# Editing a minibinder against a Triparma trafficking protein

Our target is a trafficking protein particle complex subunit from Triparma.

Target sequence: MSYLSLLITSRSGGLIFHTPLSPHTPPLQTNDWLRIGSTFHSLIAISKTATPTTTKEGITKVTCDNINISILSTPTGIKFYLVSDANVTNPPLNEIYAAWSDWVLKNPFYEIDMPVRGERFRREVERICGYTR

Starting minibinder: DFEKKKKKLEKLAIKLAKAIVKIMKMFGGGGTMKITFDNSDSRLLRILIKLLEIAIKIAMRRRRRKK

Computed backbone of the complex, before any changes:
């Protein structure tokens, strides 16, 4: 079992951050990851259309063939997608969100919905997910 | 109305299936797709899942493959 990638999308589905988490992660170009994030956003949106409005928790996991996606939705609409090649029972999404708050949200140059290039945040995510280059 | 929602889901499922096929190819997949969602179940969601799986199978079948 290994984590493949972390994607973070804005409220509108734009990709604001991505990092690979394994040497097995496909070496895709930025535009490919943009499409992946947009697709994940759309998949969640269409599933909400199909789900009763009284559901509180929302979807936190999607499995597709060889790929598992663990999802953390925040109150501001930013979504964290942790992609893995196996089922993960305790994805460290809360720790990643705490790191996001510490290293991204507290940065005075942070702009909502703009791509983030935070090297410190990336290193912290790698440490949390156990990725050693 | 249920039938209106079902027709809307059909349109969205076809569009989304094309995008999902591209992603599966990027991750080296090419087999049968099974889709599951946690924490949710409804008649419309089960229809959506079935429509996505069918549309993905059709999209995968139409591609030429050499092995």
């Amino acid at each position: 079992m290994s984590y493949l990638s972390l994607l973070i999308t804005s409220r509108s589905g734009g990709l604001i951050f991505h990092t690979p988490l394994s040497p097995h992660t496909p070496p895709l170009q930025t535009n490919d990851w943009l499409r992946i994030g947009s697709t994940f956003h759309s998949l969640i949106a269409i599933s909400k259309t199909a789900t009763p409005t009284t559901t509180k928790e929302g979807i936190t996991k999607v499995t597709c063939d060889n790929i598992n996606i663990s999802i953390l939705s925040t109150p501001t609409g930013i979504k964290f997608y942790l992609v893995s090649d196996a089922n993960v029972t305790n994805p460290p999404l809360n720790e990643i969100y705490a790191a996001w708050s510490d290293w991204v949200l507290k940065n005075p140059f942070y702009e909502i919905d703009m791509p983030v290039r935070g090297e410190r945040f990336r290193r912290e995510v790698e440490r949390i997910c156990g990725y050693t280059r | 109305d249920f039938e209106k929602k079902k027709k809307k889901l059909e349109k969205l499922a076809i569009k989304l299936a094309k995008a999902i096929v591209k992603i599966m190819k990027m991750f080296g997949g090419g087999g049968t797709m099974k889709i599951t969602f946690d924490n949710s179940d409804s008649r419309l969601l089960r229809i959506l899942i079935k429509l996505l799986e069918i549309a993905i199978k059709i999209a995968m079948r139409r591609r030429r493959r050499k092995k």

Every structure here is predicted, and every verdict on binding is computed from those structures rather than measured.

## 1. L16V/D38M/L44I

We begin with L16V/D38M/L44I. The binder's helical Leu16 and Leu44 rest on the target's Ser42/Leu43 and Ala50, respectively, while its loop residue Asp38 hydrogen-bonds to target Thr60 and Lys61.

The variant underperforms in silico, so we keep the starting sequence as our working design. It finds no reliable placement on the target, and we cannot single out a culprit.

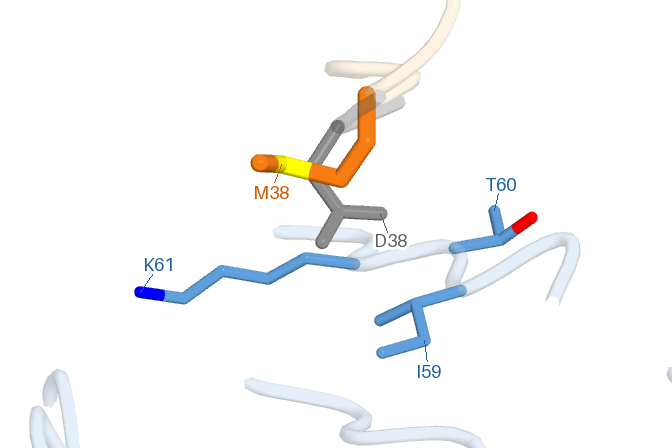
D38M near target Ile59, Thr60 and Lys61, with old side chains gray, new ones orange and target residues blue. Throughout, dashed lines are the polar contacts of just the one model drawn; the text follows the consensus of the predictions, so the two can differ.

## 2. T36H/D41H

In the binder's strand, Thr36 hydrogen-bonds to target Thr63; loop residue Asp41 has no steady partner. Both become histidine.

The prediction holds level, and we keep neither. His41 stays free, while His36 pairs with the backbone of target Thr60 and Lys61. The strand seems able to slide at little cost.

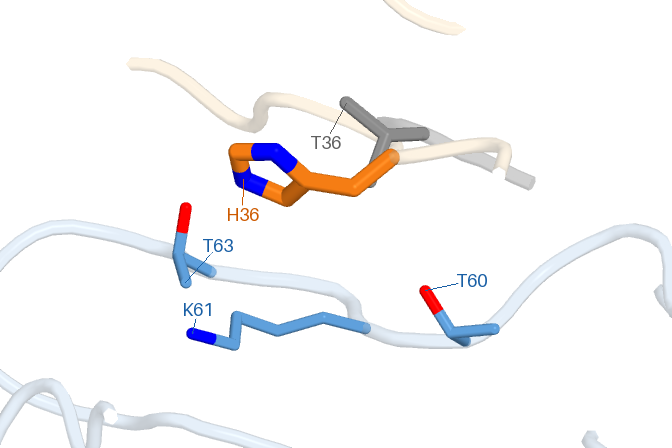
T36H with target Thr60, Lys61 and Thr63, the old binder overlaid on the new pose.

## 3. D41V

Now D41V alone removes the charge from that unpartnered binder residue.

There is no predicted gain or loss. Val41 makes no lasting contact either, which probably explains the indifference. The working design stands.

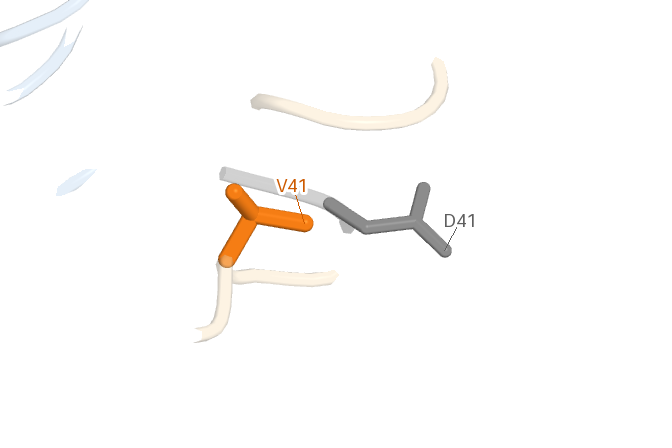
D41V, with no target residue close enough to draw.

## 4. S42P/L48M

The binder's loop residue Ser42 hydrogen-bonds to the backbone of target Ala50, and Leu48, in its second helix, packs against target Ile46. We try S42P/L48M.

By the model, this pair is less likely to bind, and we drop it. Proline has no hydrogen bond to donate, and Met48 only grazes target Leu43 and Ile46. Either weakness could be responsible.

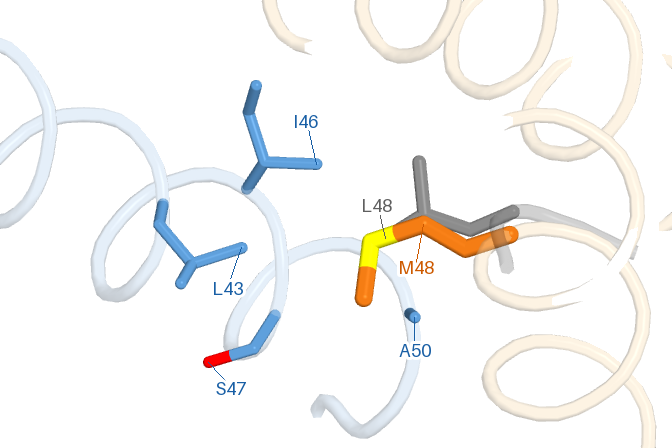
L48M beside target Leu43, Ile46, Ser47 and Ala50.

## 5. D38S

D38S shortens the binder aspartate that bonds to target Thr60 and Lys61.

In silico it is a draw, so aspartate stays. Ser38 keeps just a hydrogen bond to target Thr60, suggesting that the fuller network is dispensable.

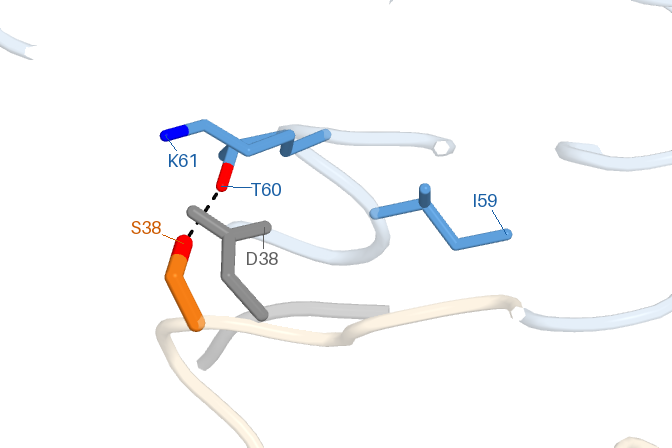
D38S near target Ile59, Thr60 and Lys61.

## 6. M33V

Just before the binder's strand, Met33 brushes target Asp65. M33V substitutes a shorter, branched side chain.

This outperforms in silico and becomes the working design. Val33 sits only lightly against target Val62, Thr63 and Cys64, but things move around it. Binder Thr36 leaves target Thr63, and in the first helix Ile20, Ile23 and Met24 gain target Leu43, Phe40 and Val62, respectively. Valine may let the binder settle into better hydrophobic packing.

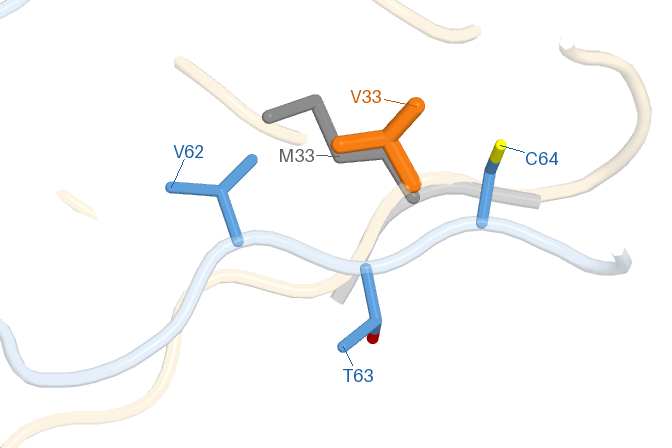
M33V with target Val62, Thr63 and Cys64, the old binder overlaid on the new pose.

## 7. D38N

Binder Asp38 now lies against target Glu57 and shares a backbone hydrogen bond with Gly58. D38N removes its charge.

The model sees no real difference, and we move on without it. Asn38 keeps that bond and adds one to the backbone of target Glu57. Again, the charge seems unimportant.

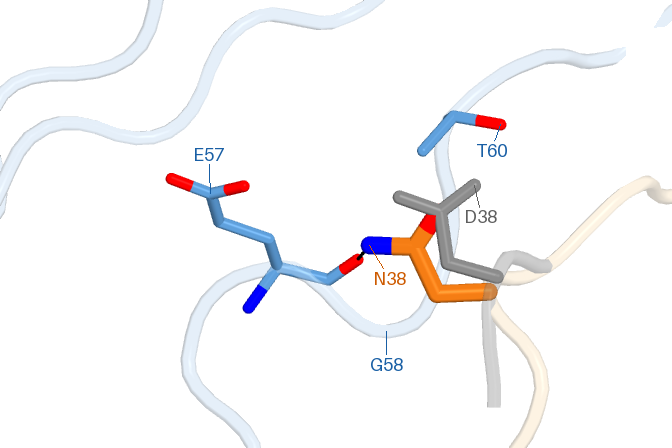
D38N beside target Glu57, Gly58 and Thr60.

## 8. L16I/A19R/G29S

On the binder's first helix, Leu16 covers target Ser42, Leu43 and Ile46, and Ala19 touches target Thr39. In the following loop, Gly29 skims target Cys64, Asn66 and Ile67. We make L16I/A19R/G29S.

The result is a predicted gain, and all three carry forward. Ile16 keeps the same partners, while Arg19 is long enough to hydrogen-bond to target Ser38 and Thr39. Ser29 packs against target Cys64 and Asp65, and binder Gly30 and Gly31 bond to that aspartate through their backbones. These polar contacts plausibly help, though we cannot divide the credit.

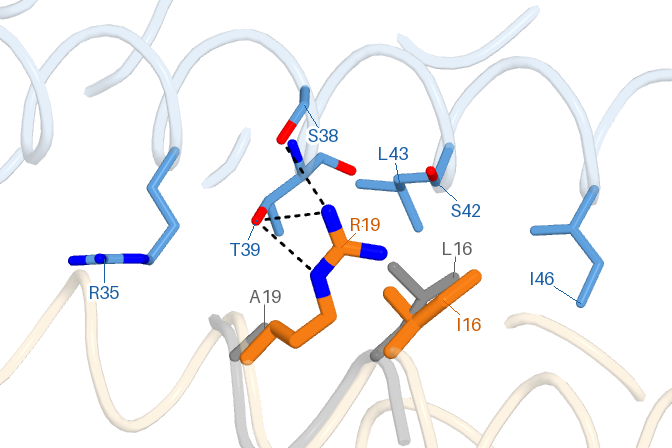
L16I and A19R facing target Arg35, Ser38, Thr39, Ser42, Leu43 and Ile46.

## 9. T36E

Binder Thr36 now pairs with the backbone of target Thr60 and Lys61 and leans on that lysine. T36E puts an acid there.

Predicted binding is about the same, and threonine stays. Glu36 makes identical contacts, so the backbone probably does most of the work.

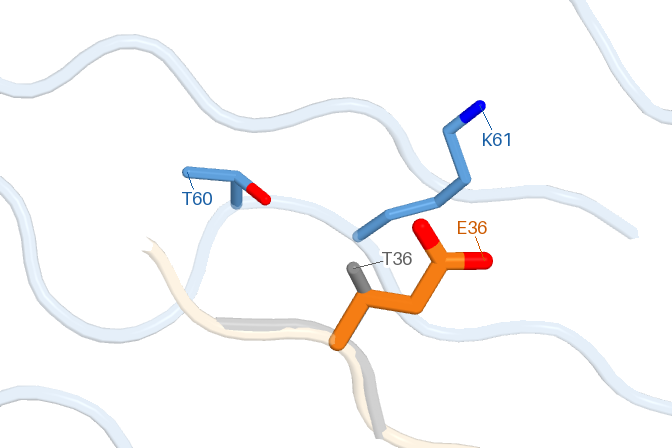
T36E beside target Thr60 and Lys61.

## 10. L9K/I16L

Both edits fall on the binder's first helix, where Leu9 touches target Ile46, and Ile16 spans target Ser42, Leu43 and Ile46.

Together they bring a predicted loss and are discarded. Lys9 bonds to the backbone of target Ala50, Leu16 shifts to target Ile46 and Ser47, and binder Arg19 loses both hydrogen bonds. The helix appears to have slipped along the target.

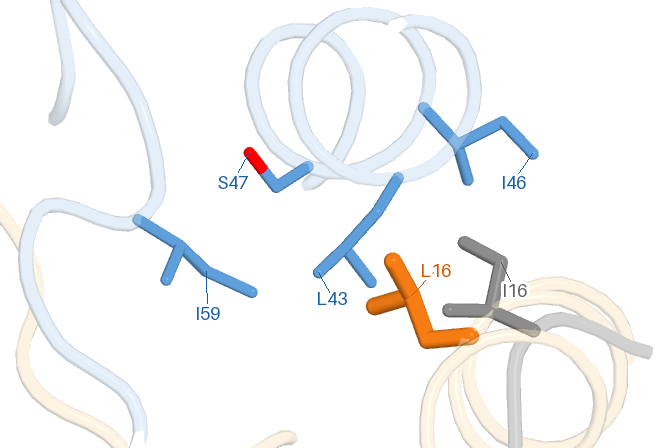
I16L with target Leu43, Ile46, Ser47 and Ile59, the old binder overlaid on the new pose.

## 11. K5T/I16L

Here the same I16L comes with K5T, at a first-helix lysine that has no steady target contact.

This variant ties in silico and is not adopted. Thr5 is also free, and Leu16 holds target Ser42 and Leu43. Since leucine is tolerated here, the previous loss more likely came from Lys9, perhaps because a charge suits the surface at target Ile46 poorly.

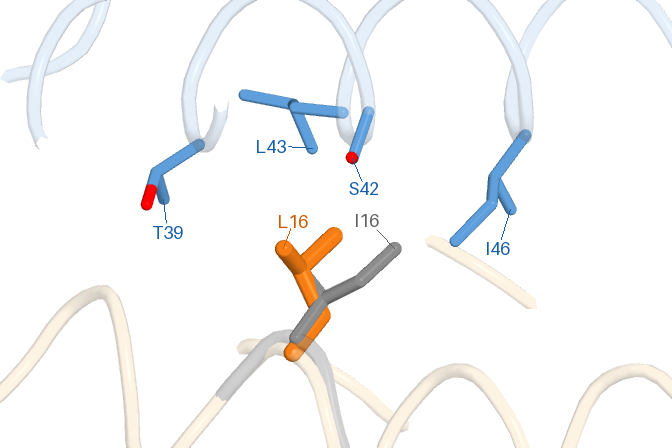
I16L near target Thr39, Ser42, Leu43 and Ile46.

## 12. I20L/K34R/L44R

The binder's helical Ile20 and Leu44 touch target Leu43 and Ala50, respectively, and its strand residue Lys34 pairs with the backbone of target Thr63. All three change.

The model rates the variant less likely to bind, so we leave it. Both arginines keep the old contacts, and Leu20 adds target Thr39 and Phe40. However, binder Met26 loses target Asp32 and Ile36, and binder Ser42 loses its bond to target Ala50. Those indirect losses may outweigh the added packing.

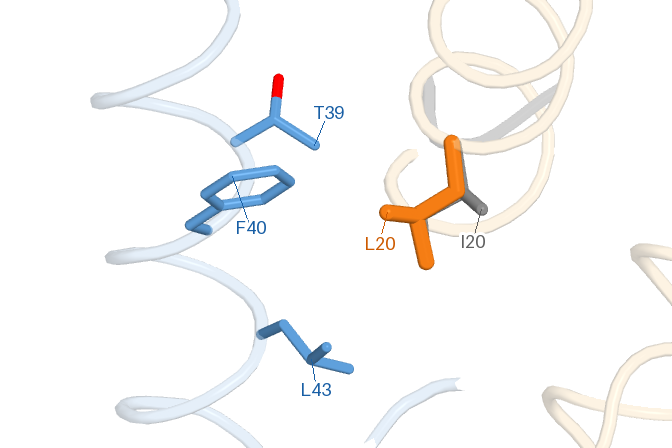
I20L against target Thr39, Phe40 and Leu43.

## 13. M24V/F37Y/M60L

Binder Met24, on the first helix, packs against target Cys64, which Met60 on the second merely grazes. Loop residue Phe37 rests on target Ile59. We try M24V/F37Y/M60L.

The computed outcome is essentially unchanged, and so is the working design. Val24 and Tyr37 keep their partners, while Leu60 has none. Similar side chains apparently suffice.

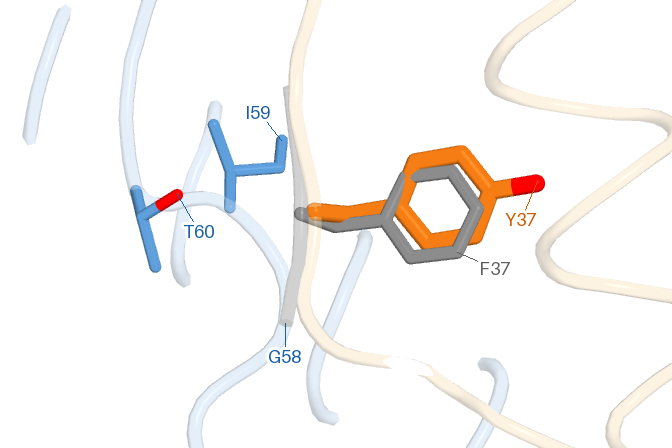
F37Y near target Gly58, Ile59 and Thr60.

## 14. F37A/D38P

Just after the binder's strand, Phe37 touches target Ile59, and Asp38 meets target Glu57 and Gly58. F37A/D38P removes the aromatic ring and stiffens the loop.

By the model, this design is more likely to bind, and we adopt it. Ala37 still reaches target Ile59, and Pro38 packs on target Thr60. The contacts alone don't explain the gain; a more compact, rigid turn is one possibility.

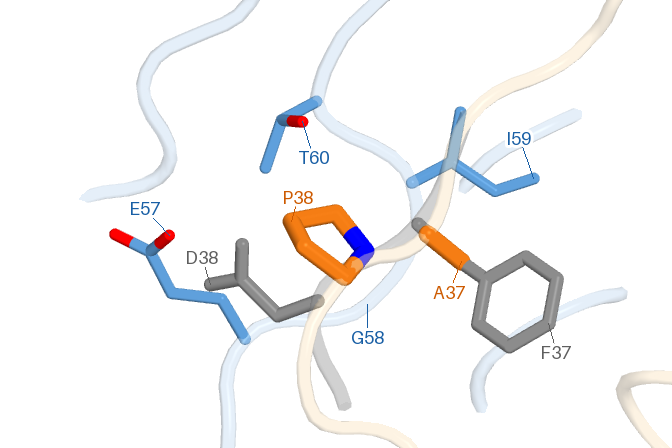
F37A and D38P beside target Glu57, Gly58, Ile59 and Thr60.

## 15. L9I/F27W/L52Y

Binder Phe27, ending the first helix, nestles among target Leu4, Pro26, Trp33, Ile36, Ile67 and Val83. Binder Leu9 and Leu52, one on each helix, touch target Ile46 and Leu43, respectively. We make L9I/F27W/L52Y.

The trio underperforms in silico and is set aside. Trp27 gains target Ile69 but loses Leu4, Pro26 and Trp33, so it may be too bulky for the pocket. Ile9 makes only glancing contact, and although Tyr52 bonds to the backbone of target Leu43, binder Ser42 again loses its bond to target Ala50. Blame could be shared.

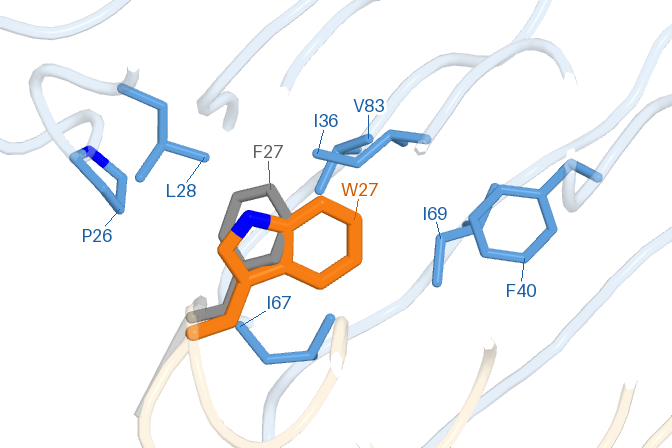
F27W among target Pro26, Leu28, Ile36, Phe40, Ile67, Ile69 and Val83.

## 16. V33H/T36D/D41L

Binder Val33 packs on target Cys64, Thr36 pairs with target Thr60 and Lys61, and Asp41 brushes target Lys56. We try V33H/T36D/D41L.

The predicted loss is large, and we reject the set. No dependable pose emerges, so there are no contacts to interpret. Histidine may fit poorly where valine helped, and aspartate generally disfavors strands, but neither edit is tested alone.

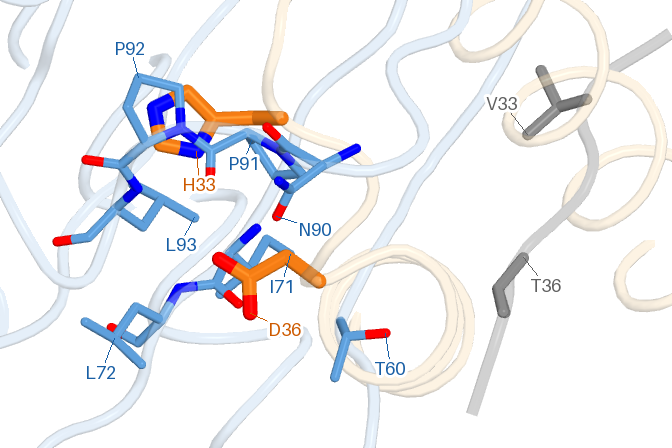
V33H and T36D overlaid on the earlier design's pose, with target Thr60, Ile71, Leu72, Asn90, Pro91, Pro92 and Leu93.

## 17. I23T/T32K

The binder's helical Ile23 covers target Ile36, Thr39 and Phe40, while loop residue Thr32 skims target Thr63, Cys64 and Asp65. We make I23T/T32K.

The prediction hardly moves, and neither edit is kept. Lys32 remains peripheral, and Thr23 retains target Ile36 and Phe40, perhaps because it preserves isoleucine's branched shape.

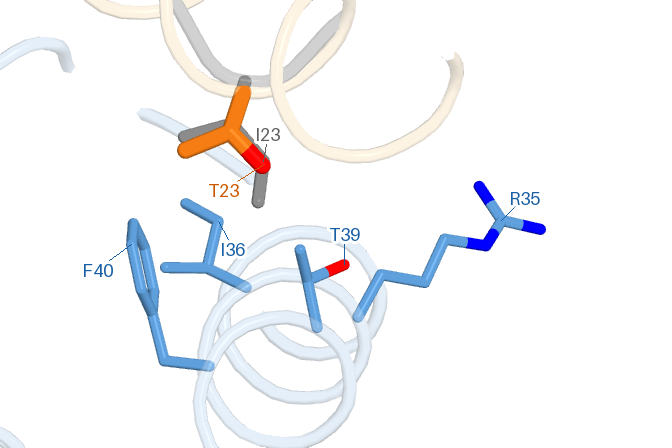
I23T near target Arg35, Ile36, Thr39 and Phe40.

## What this target wants

Our best design comes from trial 14. It carries L16I/A19R/G29S/M33V/F37A/D38P, has a confidently predicted interface and far outperforms the start in silico.

Final sequence: DFEKKKKKLEKLAIKIAKRIVKIMKMFGSGGTVKITAPNSDSRLLRILIKLLEIAIKIAMRRRRRKK

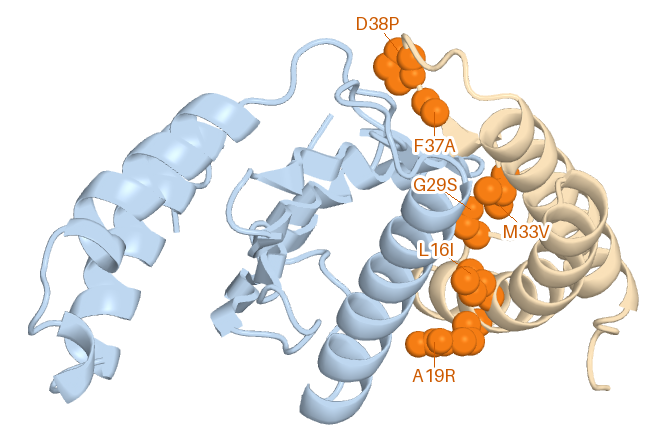
The final complex, with the target pale blue, the binder pale orange and side chains changed from the start as orange spheres.

The predictions favor hydrophobic packing along the target helix from Ile36 to Ala50. The binder supplies it through Leu9, Leu12, Ile16, Ile23 and Met26 on one helix and Leu44, Leu45, Leu48 and Leu52 on the other, with Phe27 filling the neighboring pocket.

Around that core, they favor designs with hydrogen-bonding partners: Arg19 for target Ser38 and Thr39, the Ser29–Gly31 loop for target Cys64 and Asp65, and binder Ser42 for target Ala50. That last bond disappears in three losing variants.

Along target Thr60 to Thr63, the model wants backbone pairing from binder positions 34 and 36, flanked by compact residues. Valine at 33 is the only edit that helps in isolation; alanine at 37 and proline at 38 help as a pair.

Finally, the predictions caution against lysine at binder position 9, tryptophan at 27, proline at 42, and histidine at 33 with aspartate at 36, though each was tested only alongside other edits.